Antibody design against a CENP-V/GFA domain-containing protein

The surface covered by this binder combined aromatic side chains on strands and loops, a helix bearing lysine and histidine, and a long loop with acidic residues. It belonged to a CENP-V/GFA domain-containing protein from Alphaproteobacteria, and the binder was an antibody Fv. All structures and outcomes here were computed, not measured.

Target sequence: MTGTCLCGAVSVTIDAKPDFIHDCNCDLCRKSGGAWGYFSASQISTDGSTLSVMRTDKAEPAAEVHSCRSCSATTHFTMAKSFTDKHGPIDMVGVNMRLFSPMDLEGVEVRFPNGRDWSGDGAFEYRRPAITIGDDIGW

Starting design: VH: QVQLQESGPGLVKPSETLSLTCTVSGGDISDYDSTWIRQPPGKGLEWIGYIYRGEKTYYNPSLKSRVTISVDTSKSQFSLKLSSVTAADTAVYYCATFARLGDHAFPVRDVWGHGTTVTVSS VL: DIQMTQSPSSVSASVGDRVTITCRASQGDSENLAWYQQKPGKAPKLLIYAGFLRQSGVPSRFSGSGSGTDFTLTISSLQPEDFATYYCQQLLKNLFTFGQGTKVEIK

Predicted structure:
């Protein structure tokens, strides 16, 4: 299935729906508009030109965030080289699931981590209950 | 790449304190959940405890009264002490580190030591 | 307290067989669920994290899935190197909890 940025210049194709979507409220996710599904690199392909940046509010960012050069829509993140150089190879790409129609994502659980208040220690806590796309409550 | 090596006595007498050290090379302890896990002969894995990025410790409730995990950042080491040991504490002891993606709770990378056998025998 | 129950305790299988291992948790969800492989005399190694993501270098015949607190590791076509013990694990409330293990043996 394929998701696109607003102008259509960038597309992201995934082999299958993600296991879950993280709609996190940390500064990165709120300010980029990203809500992430996680994939291995072989499960996705991208087409079109993106700008990639590292977040500036952390000293050791793990990811490079990509956006469409034309319309600025956030498309995906890739692992930062500095992070994988330090910790070893990690085969993961985050895809902004907002690029996809909710109809294409029917049955997918959306989880709402409280990343704003998360200490970095232990598991996320959630700011509200998870939903399943296709319920009366829209996502 | 992070590498781990356990060290310490392989034989400990009952009622004494088991003491092990894990030496971390190629990385900084402050970047990891530094963890001790054991495996009695023929049995499954049992988590002992971890120290979050060299700062806060968490222990398995069944062992908490007898266990201490500590860090020596100057030597790049973290340690396990288990007091008042019995034959039930005979196991292979592993140290391990877990790296997390900075904005996510789940670990994305693990590194384990080779394990060291500790026998509790009189 | 978090309880993790694997089934089966052991399975006898032949090379090429599809093997399914389940893990039932008293609480938690797939994003906190990991699967480990351990061969005799060796340390465990992480296979699957976040319920379904393969660690770098893990063959595609390994897959993870889950619904609610029921989680599954599948080996689509068992290879000789896959005879090992498999553990599910979660980190919740600052507690690492392992399942009791599932031994995959040669038939």
């Amino acid at each position: 299935m394929t998701g696109t940025c607003l102008c259509g210049a960038v597309s992201v194709t995934i082999d299958a729906k993600p296991d879950f979507i993280h709609d996190c409220n940390c500064d990165l996710c709120r300010k980029s508009g990203g809500a992430w599904g996680y994939f291995s690199a072989s499960q996705i392909s991208t087409d079109g030109s993106t700008l990639s940046v590292m977040r500036t509010d952390k000293a050791e960012p793990a990811a490079e965030v990509h956006s469409c050069r034309s319309c600025s829509a956030t498309t995906h993140f890739t692992m930062a080289k500095s992070f994988t150089d330090k910790h070893g190879p990690i085969d993961m790409v985050g895809v902004n699931m907002r690029l996809f129609s909710p109809m294409d994502l029917e049955g997918v659980e959306v989880r709402f981590p409280n990343g704003r208040d998360w200490s970095g220690d232990g598991a996320f806590e959630y700011r509200r209950p998870a939903i399943t796309i296709g319920d009366d409550i829209g996502w | 790449q992070v590498q781990l090596q356990e060290s310490g006595p392989g034989l400990v007498k009952p009622s004494e304190t088991l003491s092990l050290t894990c030496t971390v090379s190629g990385g900084d302890i402050s970047d990891y959940d530094s963890t001790w896990i054991r495996q009695p002969p023929g049995k499954g894995l049992e988590w002992i405890g971890y120290i979050y990025r060299g700062e806060k410790t968490y222990y398995n409730p069944s062992l908490k009264s007898r266990v201490t995990i500590s860090v020596d950042t100057s030597k790049s080491q973290f340690s396990l002490k288990l007091s008042s040991v019995t034959a039930a504490d005979t196991a292979v002891y592993y140290c391990a580190t877990f790296a997390r993606l900075g904005d996510h709770a789940f670990p994305v990378r693990d590194v384990w030591g080779h394990g060291t056998t500790v026998t509790v025998s009189s | 307290d978090i309880q993790m129950t694997q089934s089966p305790s052991s399975v006898s299988a032949s090379v090429g067989d599809r093997v399914t291992i389940t893990c039932r948790a008293s609480q938690g969800d797939s994003e906190n669920l990991a699967w480990y492989q351990q061969k005799p005399g060796k340390a465990p190694k992480l296979l699957i994290y976040a319920g379904f993501l393969r660690q770098s270098g893990v063959p595609s015949r390994f897959s993870g899935s889950g619904s609610g607190t029921d989680f599954t590791l599948t080996i689509s076509s068992l290879q000789p190197e896959d005879f090992a013990t498999y553990y599910c694990q979660q980190l919740l409330k600052n507690l690492f909890t392992f399942g009791q293990g599932t031994k995959v043996e040669i038939k």

H: and L: mark the antibody's heavy and light chains, and unprefixed residues belong to the target. Numbering is sequential along each chain. Each candidate was built on, and compared with, the best design so far, called the baseline.

1. When we introduced L:Glu31Asn, we saw tighter predicted binding. In CDR-L1, glutamate had packed against Phe20 and His22, hydrogen-bonded to His22 and Tyr126, and formed a salt bridge with Arg111. Asparagine kept the His22 bond and packed against Phe124. A smaller, neutral group may have suited these aromatic surroundings, though the contacts alone did not explain the gain. This became the baseline.

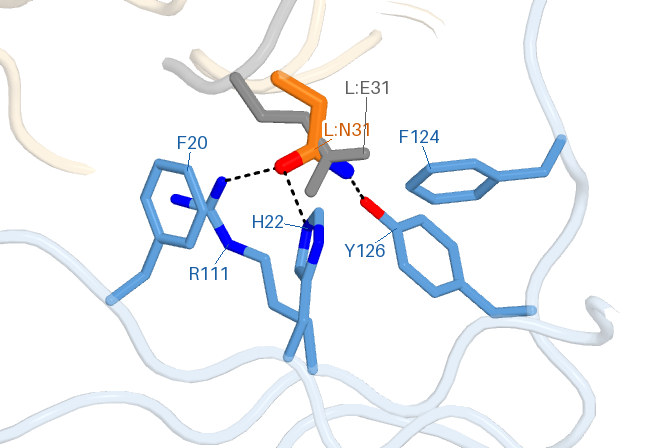
L:Glu31Asn with Phe20, His22, Arg111, Phe124 and Tyr126, showing the old side chain in gray, the new in orange and target residues in blue. Each close-up shows one of several predicted models, with close polar atoms joined by dashes; the description keeps to bonds found in a majority of the models.

2. The sequence containing H:Asp31Tyr was predicted to bind far more loosely. This CDR-H1 aspartate had formed a salt bridge with Lys86, despite lying near the like-charged Glu60. Tyrosine could not supply that charge, but the candidate's pose was too uncertain to establish a cause.

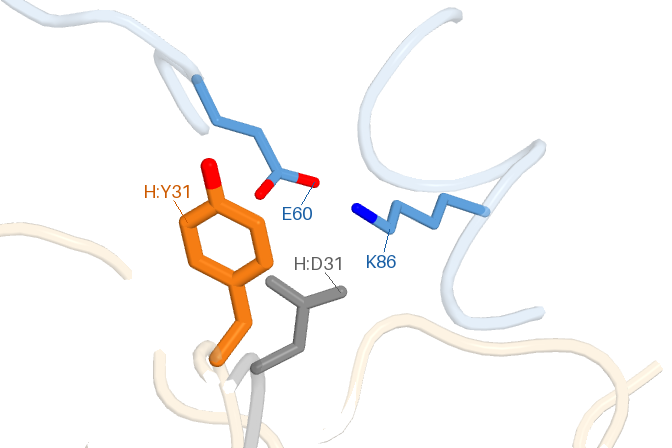
H:Asp31Tyr with Glu60 and Lys86.

3. Computed for H:Tyr58Lys: essentially unaltered binding. In CDR-H2, a salt bridge to Asp121 replaced tyrosine's hydrogen bond and packing there, while L:Asn94 lost its own bond to Asp121. One polar partner apparently served about as well as another, and the baseline kept tyrosine.

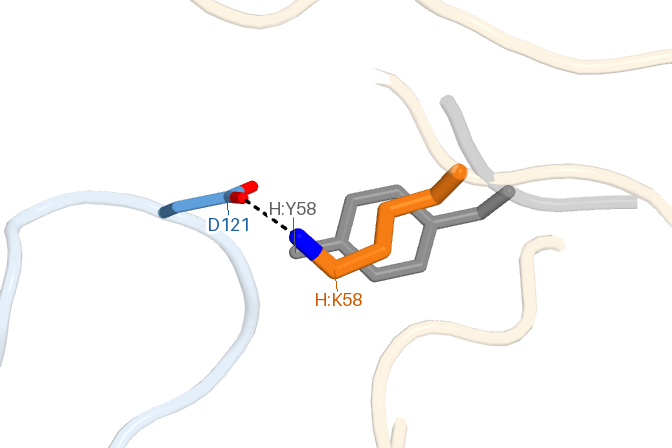
H:Tyr58Lys with Asp121.

4. For this binder, H:Gly102Pro + H:Ala105Gly helped predicted binding. In CDR-H3, H:Gly102 had only grazed Trp118, whereas proline packed against Ala62 and Phe83. Removing the methyl group at H:105 gave up most of its contact with Trp118 and Phe124. Proline's packing and stiffer backbone may have outweighed that loss, but neither change was tested alone. Both were carried forward.

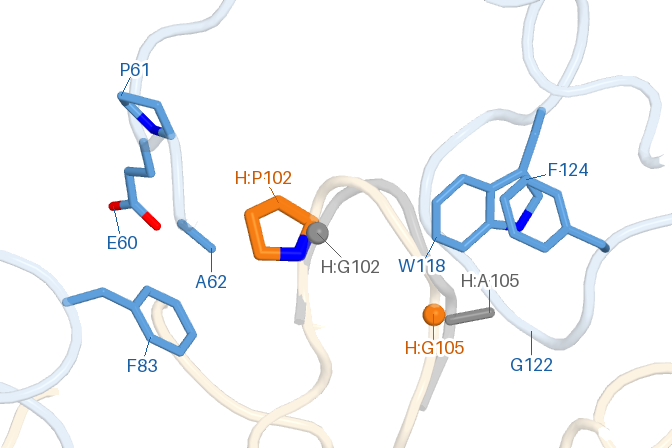
H:Gly102Pro + H:Ala105Gly with surrounding residues including Ala62, Phe83, Trp118 and Phe124.

5. The H:Tyr58Phe + H:Val108Phe variant was predicted to bind much less strongly than the baseline. Without its hydroxyl, H:58 still packed against Asp121 but could not hydrogen-bond to it, and H:Tyr50 lost its Asp121 bond too. In CDR-H3, H:Phe108 added Phe83 and His87 to valine's contact with Ile90, while CDR-H1 lost packing on the helix. Either the missing bonds or crowding could have been responsible.

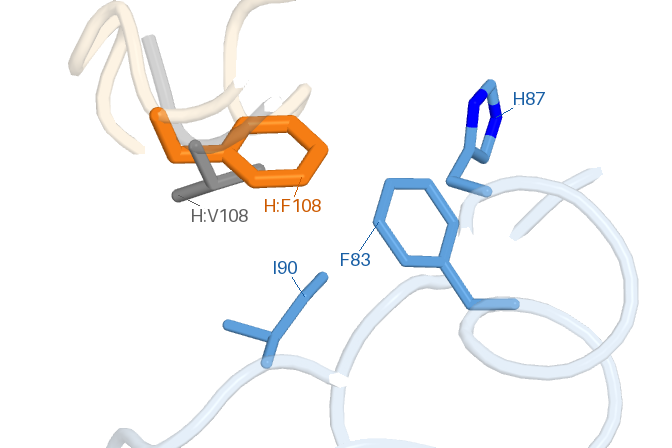
H:Val108Phe with Phe83, His87 and Ile90.

6. When we introduced H:Arg100His + L:Arg54Asp, we saw much looser predicted binding. The CDR-H3 arginine had formed a salt bridge with Asp121 and packed against Gly122; the shorter, mostly neutral histidine merely brushed Phe83. In CDR-L2, L:54 went from marginal contact with Ser40 and Asp91 to nothing persistent. The lost salt bridge was a plausible cause, although the charge reversal near Asp91 may also have mattered.

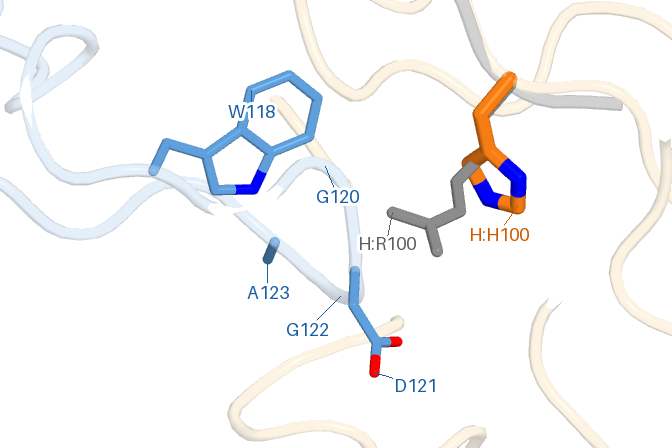
H:Arg100His with Trp118, Gly120, Asp121, Gly122 and Ala123.

7. The sequence containing L:Leu53Phe bound more loosely in the model. Both side chains packed against Tyr38, Phe39 and Met92, but elsewhere in CDR-L2, L:Phe52 lost Tyr38 and L:Ser56 lost Pro89. The larger ring may have displaced its neighbours.

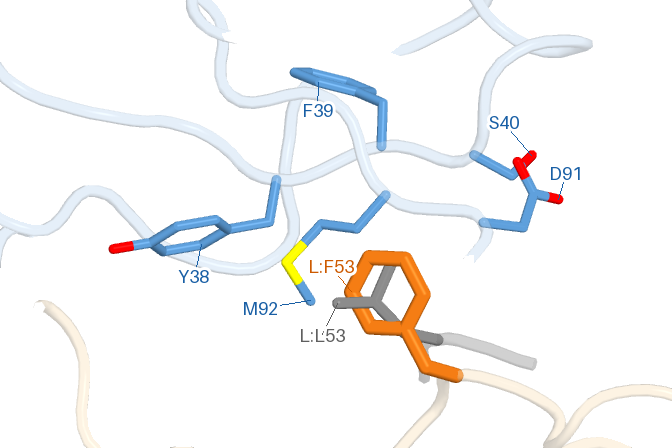
L:Leu53Phe with Tyr38, Phe39, Ser40, Asp91 and Met92.

8. Computed for L:Ser30Tyr + L:Asn94Thr: weaker binding. Tyrosine exchanged serine's hydrogen bond to Arg111 for packing against Glu109, Arg111, Tyr126 and Ala130. In CDR-L3, threonine lost asparagine's bond to Asp121. The added packing, including new CDR-L3 contact with Ala123, seemingly did not repay the lost polar interactions.

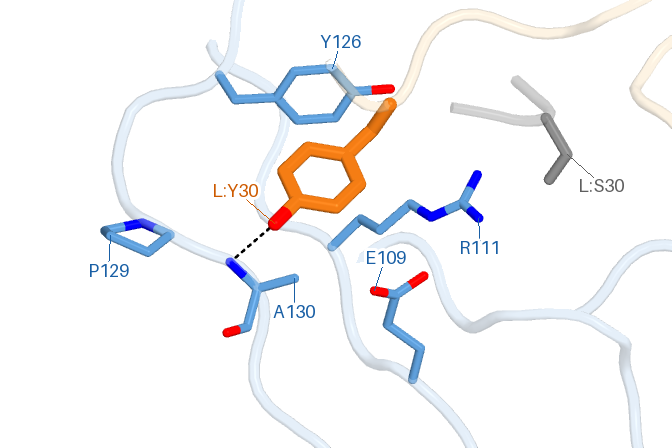
L:Ser30Tyr with Glu109, Arg111, Tyr126, Pro129 and Ala130, the old binder superimposed on the new pose.

9. For this binder, L:Leu53Ser greatly hindered predicted binding. Small, polar serine made no lasting target contact, giving up leucine's packing against Tyr38, Phe39 and Met92. Together with candidate 7, this suggested a hydrophobic site that needed filling and was better matched by leucine than by an aromatic ring.

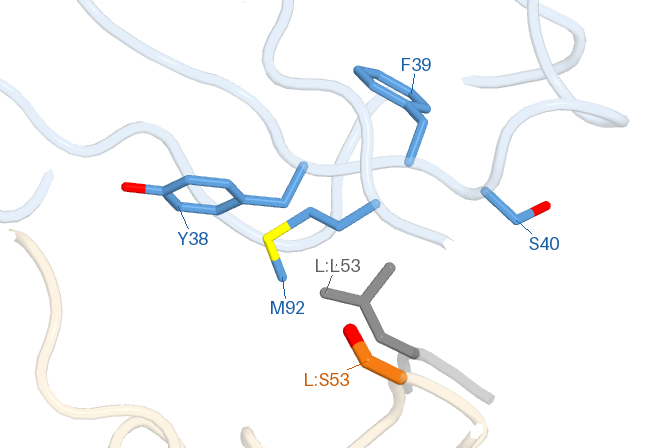
L:Leu53Ser with Tyr38, Phe39, Ser40 and Met92.

10. The H:Phe106Tyr variant was expected to bind less strongly than the baseline. This CDR-H3 phenylalanine had nestled among Phe20, His22, Tyr38 and Met92, but tyrosine packed against Phe124 instead. CDR-L1 also lost hydrogen bonds to Arg111 and Tyr126, although L:Lys93 gained a salt bridge with Glu125. The original site probably could not accommodate the added hydroxyl.

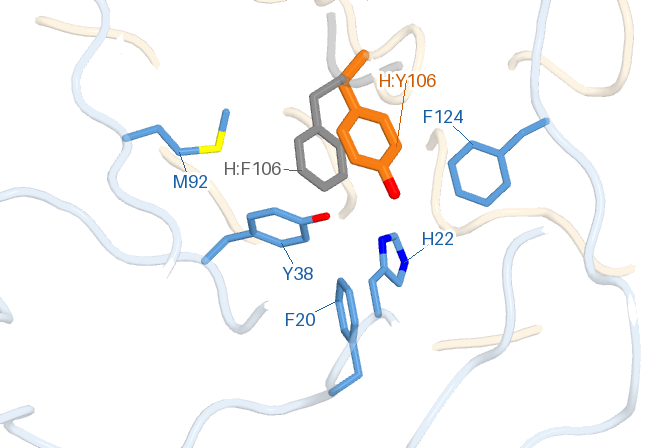
H:Phe106Tyr with Phe20, His22, Tyr38, Met92 and Phe124.

11. When we introduced H:Pro102Met + H:Phe106Asp, we saw looser predicted binding. Methionine gave up proline's packing against Ala62 and Phe83 and hardly reached Trp118 and Gly120. Aspartate, a poor chemical match for the largely nonpolar site around H:106, held no stable contact. Two packing anchors disappeared together, so their costs could not be separated.

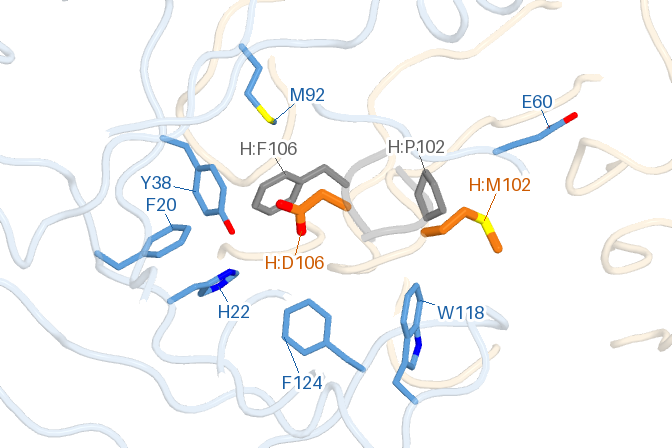
H:Pro102Met + H:Phe106Asp with Phe20, His22, Tyr38, Glu60, Met92, Trp118 and Phe124.

12. The sequence containing H:Tyr32Arg + L:Asn31Tyr was predicted to bind far more loosely. Arginine in CDR-H1 packed against His87, as tyrosine had. L:Tyr31 replaced asparagine's His22 hydrogen bond with packing against Phe20, His22 and Phe124, while H:Phe106 lost Phe20 and His22. The two rings may have competed for space, though the new positive charge near the Lys86 helix could also have contributed.

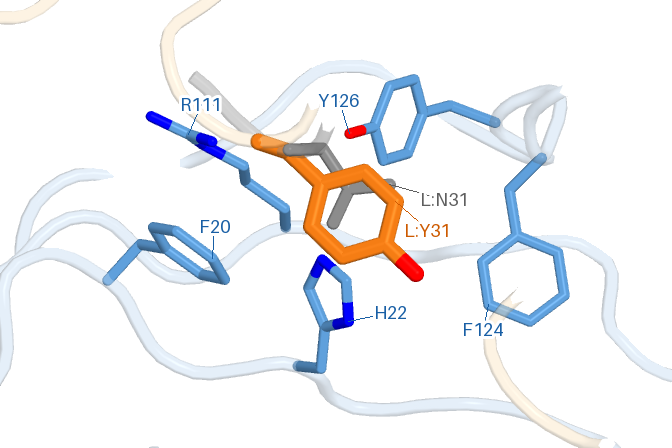
L:Asn31Tyr with Phe20, His22, Arg111, Phe124 and Tyr126.

13. Computed for H:Phe106Val: weaker binding. Valine formed no consistent contact with the target, and L:Asn31 lost its hydrogen bond to His22. Hydrophobicity alone thus seemed insufficient. With tyrosine and aspartate also unfavoured, the site appeared to need the reach of a ring without a polar tip.

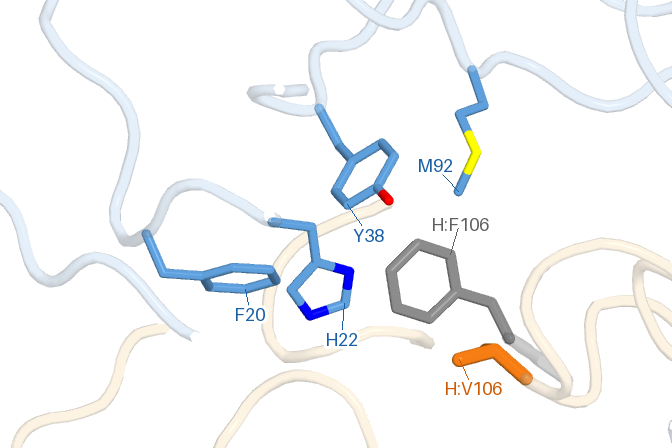
H:Phe106Val with Phe20, His22, Tyr38 and Met92.

14. For this binder, H:Asp103Ser + L:Asp29Gln hindered predicted binding. The aspartates, in CDR-H3 and CDR-L1, had formed salt bridges with Arg55 and Arg111 respectively. Serine only skimmed Trp118 and Phe124, and glutamine packed against Tyr126 without the former hydrogen bond to it. Removing acidic partners from the target's arginines probably carried a cost, though neither change was isolated.

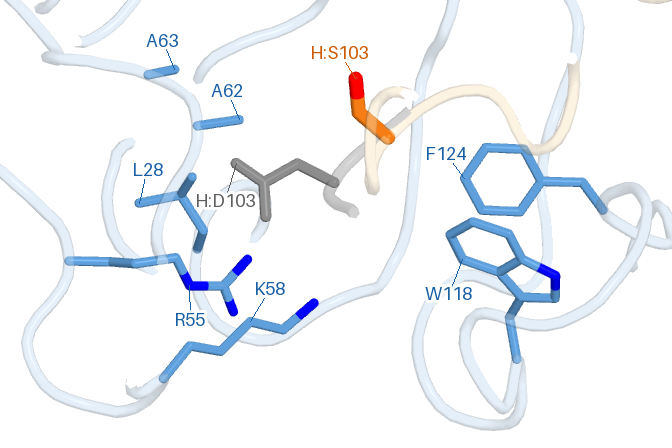
H:Asp103Ser with surrounding residues including Arg55, Lys58, Trp118 and Phe124.

15. The H:His104Ser + L:Asn32Tyr variant was predicted to bind more strongly than the baseline. Serine surrendered histidine's hydrogen bond to Tyr38 and its packing against Tyr38 and Phe77. In CDR-L1, tyrosine packed against Ala123 and Phe124, where asparagine had scarcely met Ala123. L:Leu91 and L:Lys93 also engaged Ala123, and the H:Pro102 backbone bonded to Lys58, although H:Phe106 lost Met92. A closer fit to the target's long loop may explain the gain, which belonged to the pair. Both changes entered the baseline.

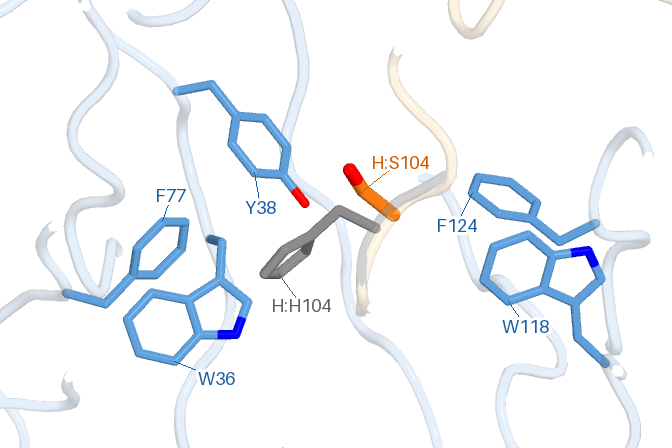
H:His104Ser with Trp36, Tyr38, Phe77, Trp118 and Phe124.

16. When we introduced H:Arg109Tyr + L:Ser30Phe, we saw much looser predicted binding. The CDR-H3 arginine had hydrogen-bonded to the backbone of His87 and Pro89; tyrosine packed along His87 to Ile90 and bonded to the backbone from Gly88 to Ile90. L:Phe30 traded the Arg111 hydrogen bond for packing against Asp19 and Phe20. These contacts did not explain so large a drop, though candidate 8 had also lost that bond and fared worse.

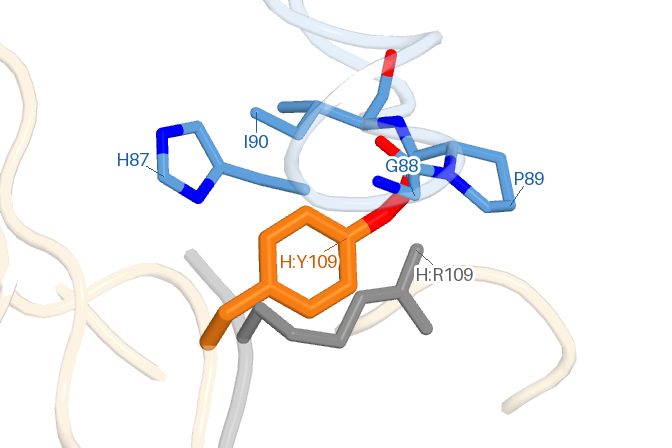
H:Arg109Tyr with His87, Gly88, Pro89 and Ile90.

The best design overall was candidate 15, carrying H:Gly102Pro + H:His104Ser + H:Ala105Gly + L:Glu31Asn + L:Asn32Tyr. It was predicted to bind far better than the starting design, with a confidently modelled interface.

Final design: VH: QVQLQESGPGLVKPSETLSLTCTVSGGDISDYDSTWIRQPPGKGLEWIGYIYRGEKTYYNPSLKSRVTISVDTSKSQFSLKLSSVTAADTAVYYCATFARLPDSGFPVRDVWGHGTTVTVSS VL: DIQMTQSPSSVSASVGDRVTITCRASQGDSNYLAWYQQKPGKAPKLLIYAGFLRQSGVPSRFSGSGSGTDFTLTISSLQPEDFATYYCQQLLKNLFTFGQGTKVEIK

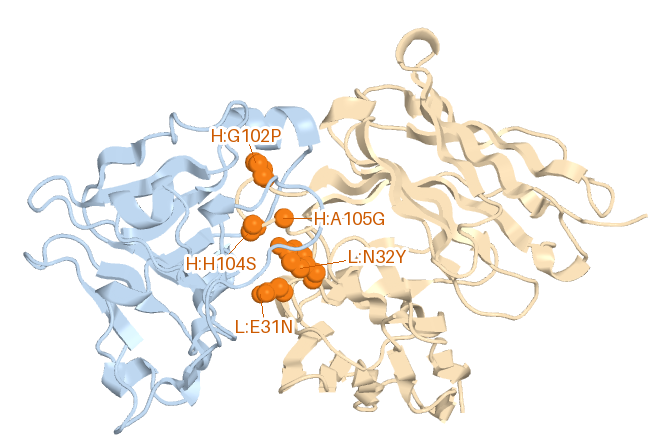
The final complex, with the target in pale blue, the binder in pale orange and side chains differing from the start as orange spheres.

The predictions favoured closely fitted side chains on this target's aromatic surface: phenylalanine at H:106 against Phe20, His22 and Tyr38, and leucine at L:53 against Tyr38, Phe39 and Met92. Beside these, L:31 preferred neutral asparagine to glutamate. As pairs, they favoured H:Pro102, packed against Ala62 and Phe83, with H:Gly105, and L:Tyr32, packed against Ala123 and Phe124, with H:Ser104.

They also favoured keeping polar partners for the target's charges, although much of this evidence came from paired changes. H:Asp31 faced Lys86, H:Asp103 faced Arg55, and L:Asp29 and L:Ser30 met Arg111. Asp121 and Gly122 were served by H:Tyr50, H:Arg100, L:Asn94 and either tyrosine or lysine at H:58.

The predictions argued against shrinking the hydrophobic anchors, making them polar or enlarging them. Aromatic rings at L:30, L:31, H:108 and H:109 appeared only in paired changes with weaker predicted binding, so extra packing alone was no reason to keep a change.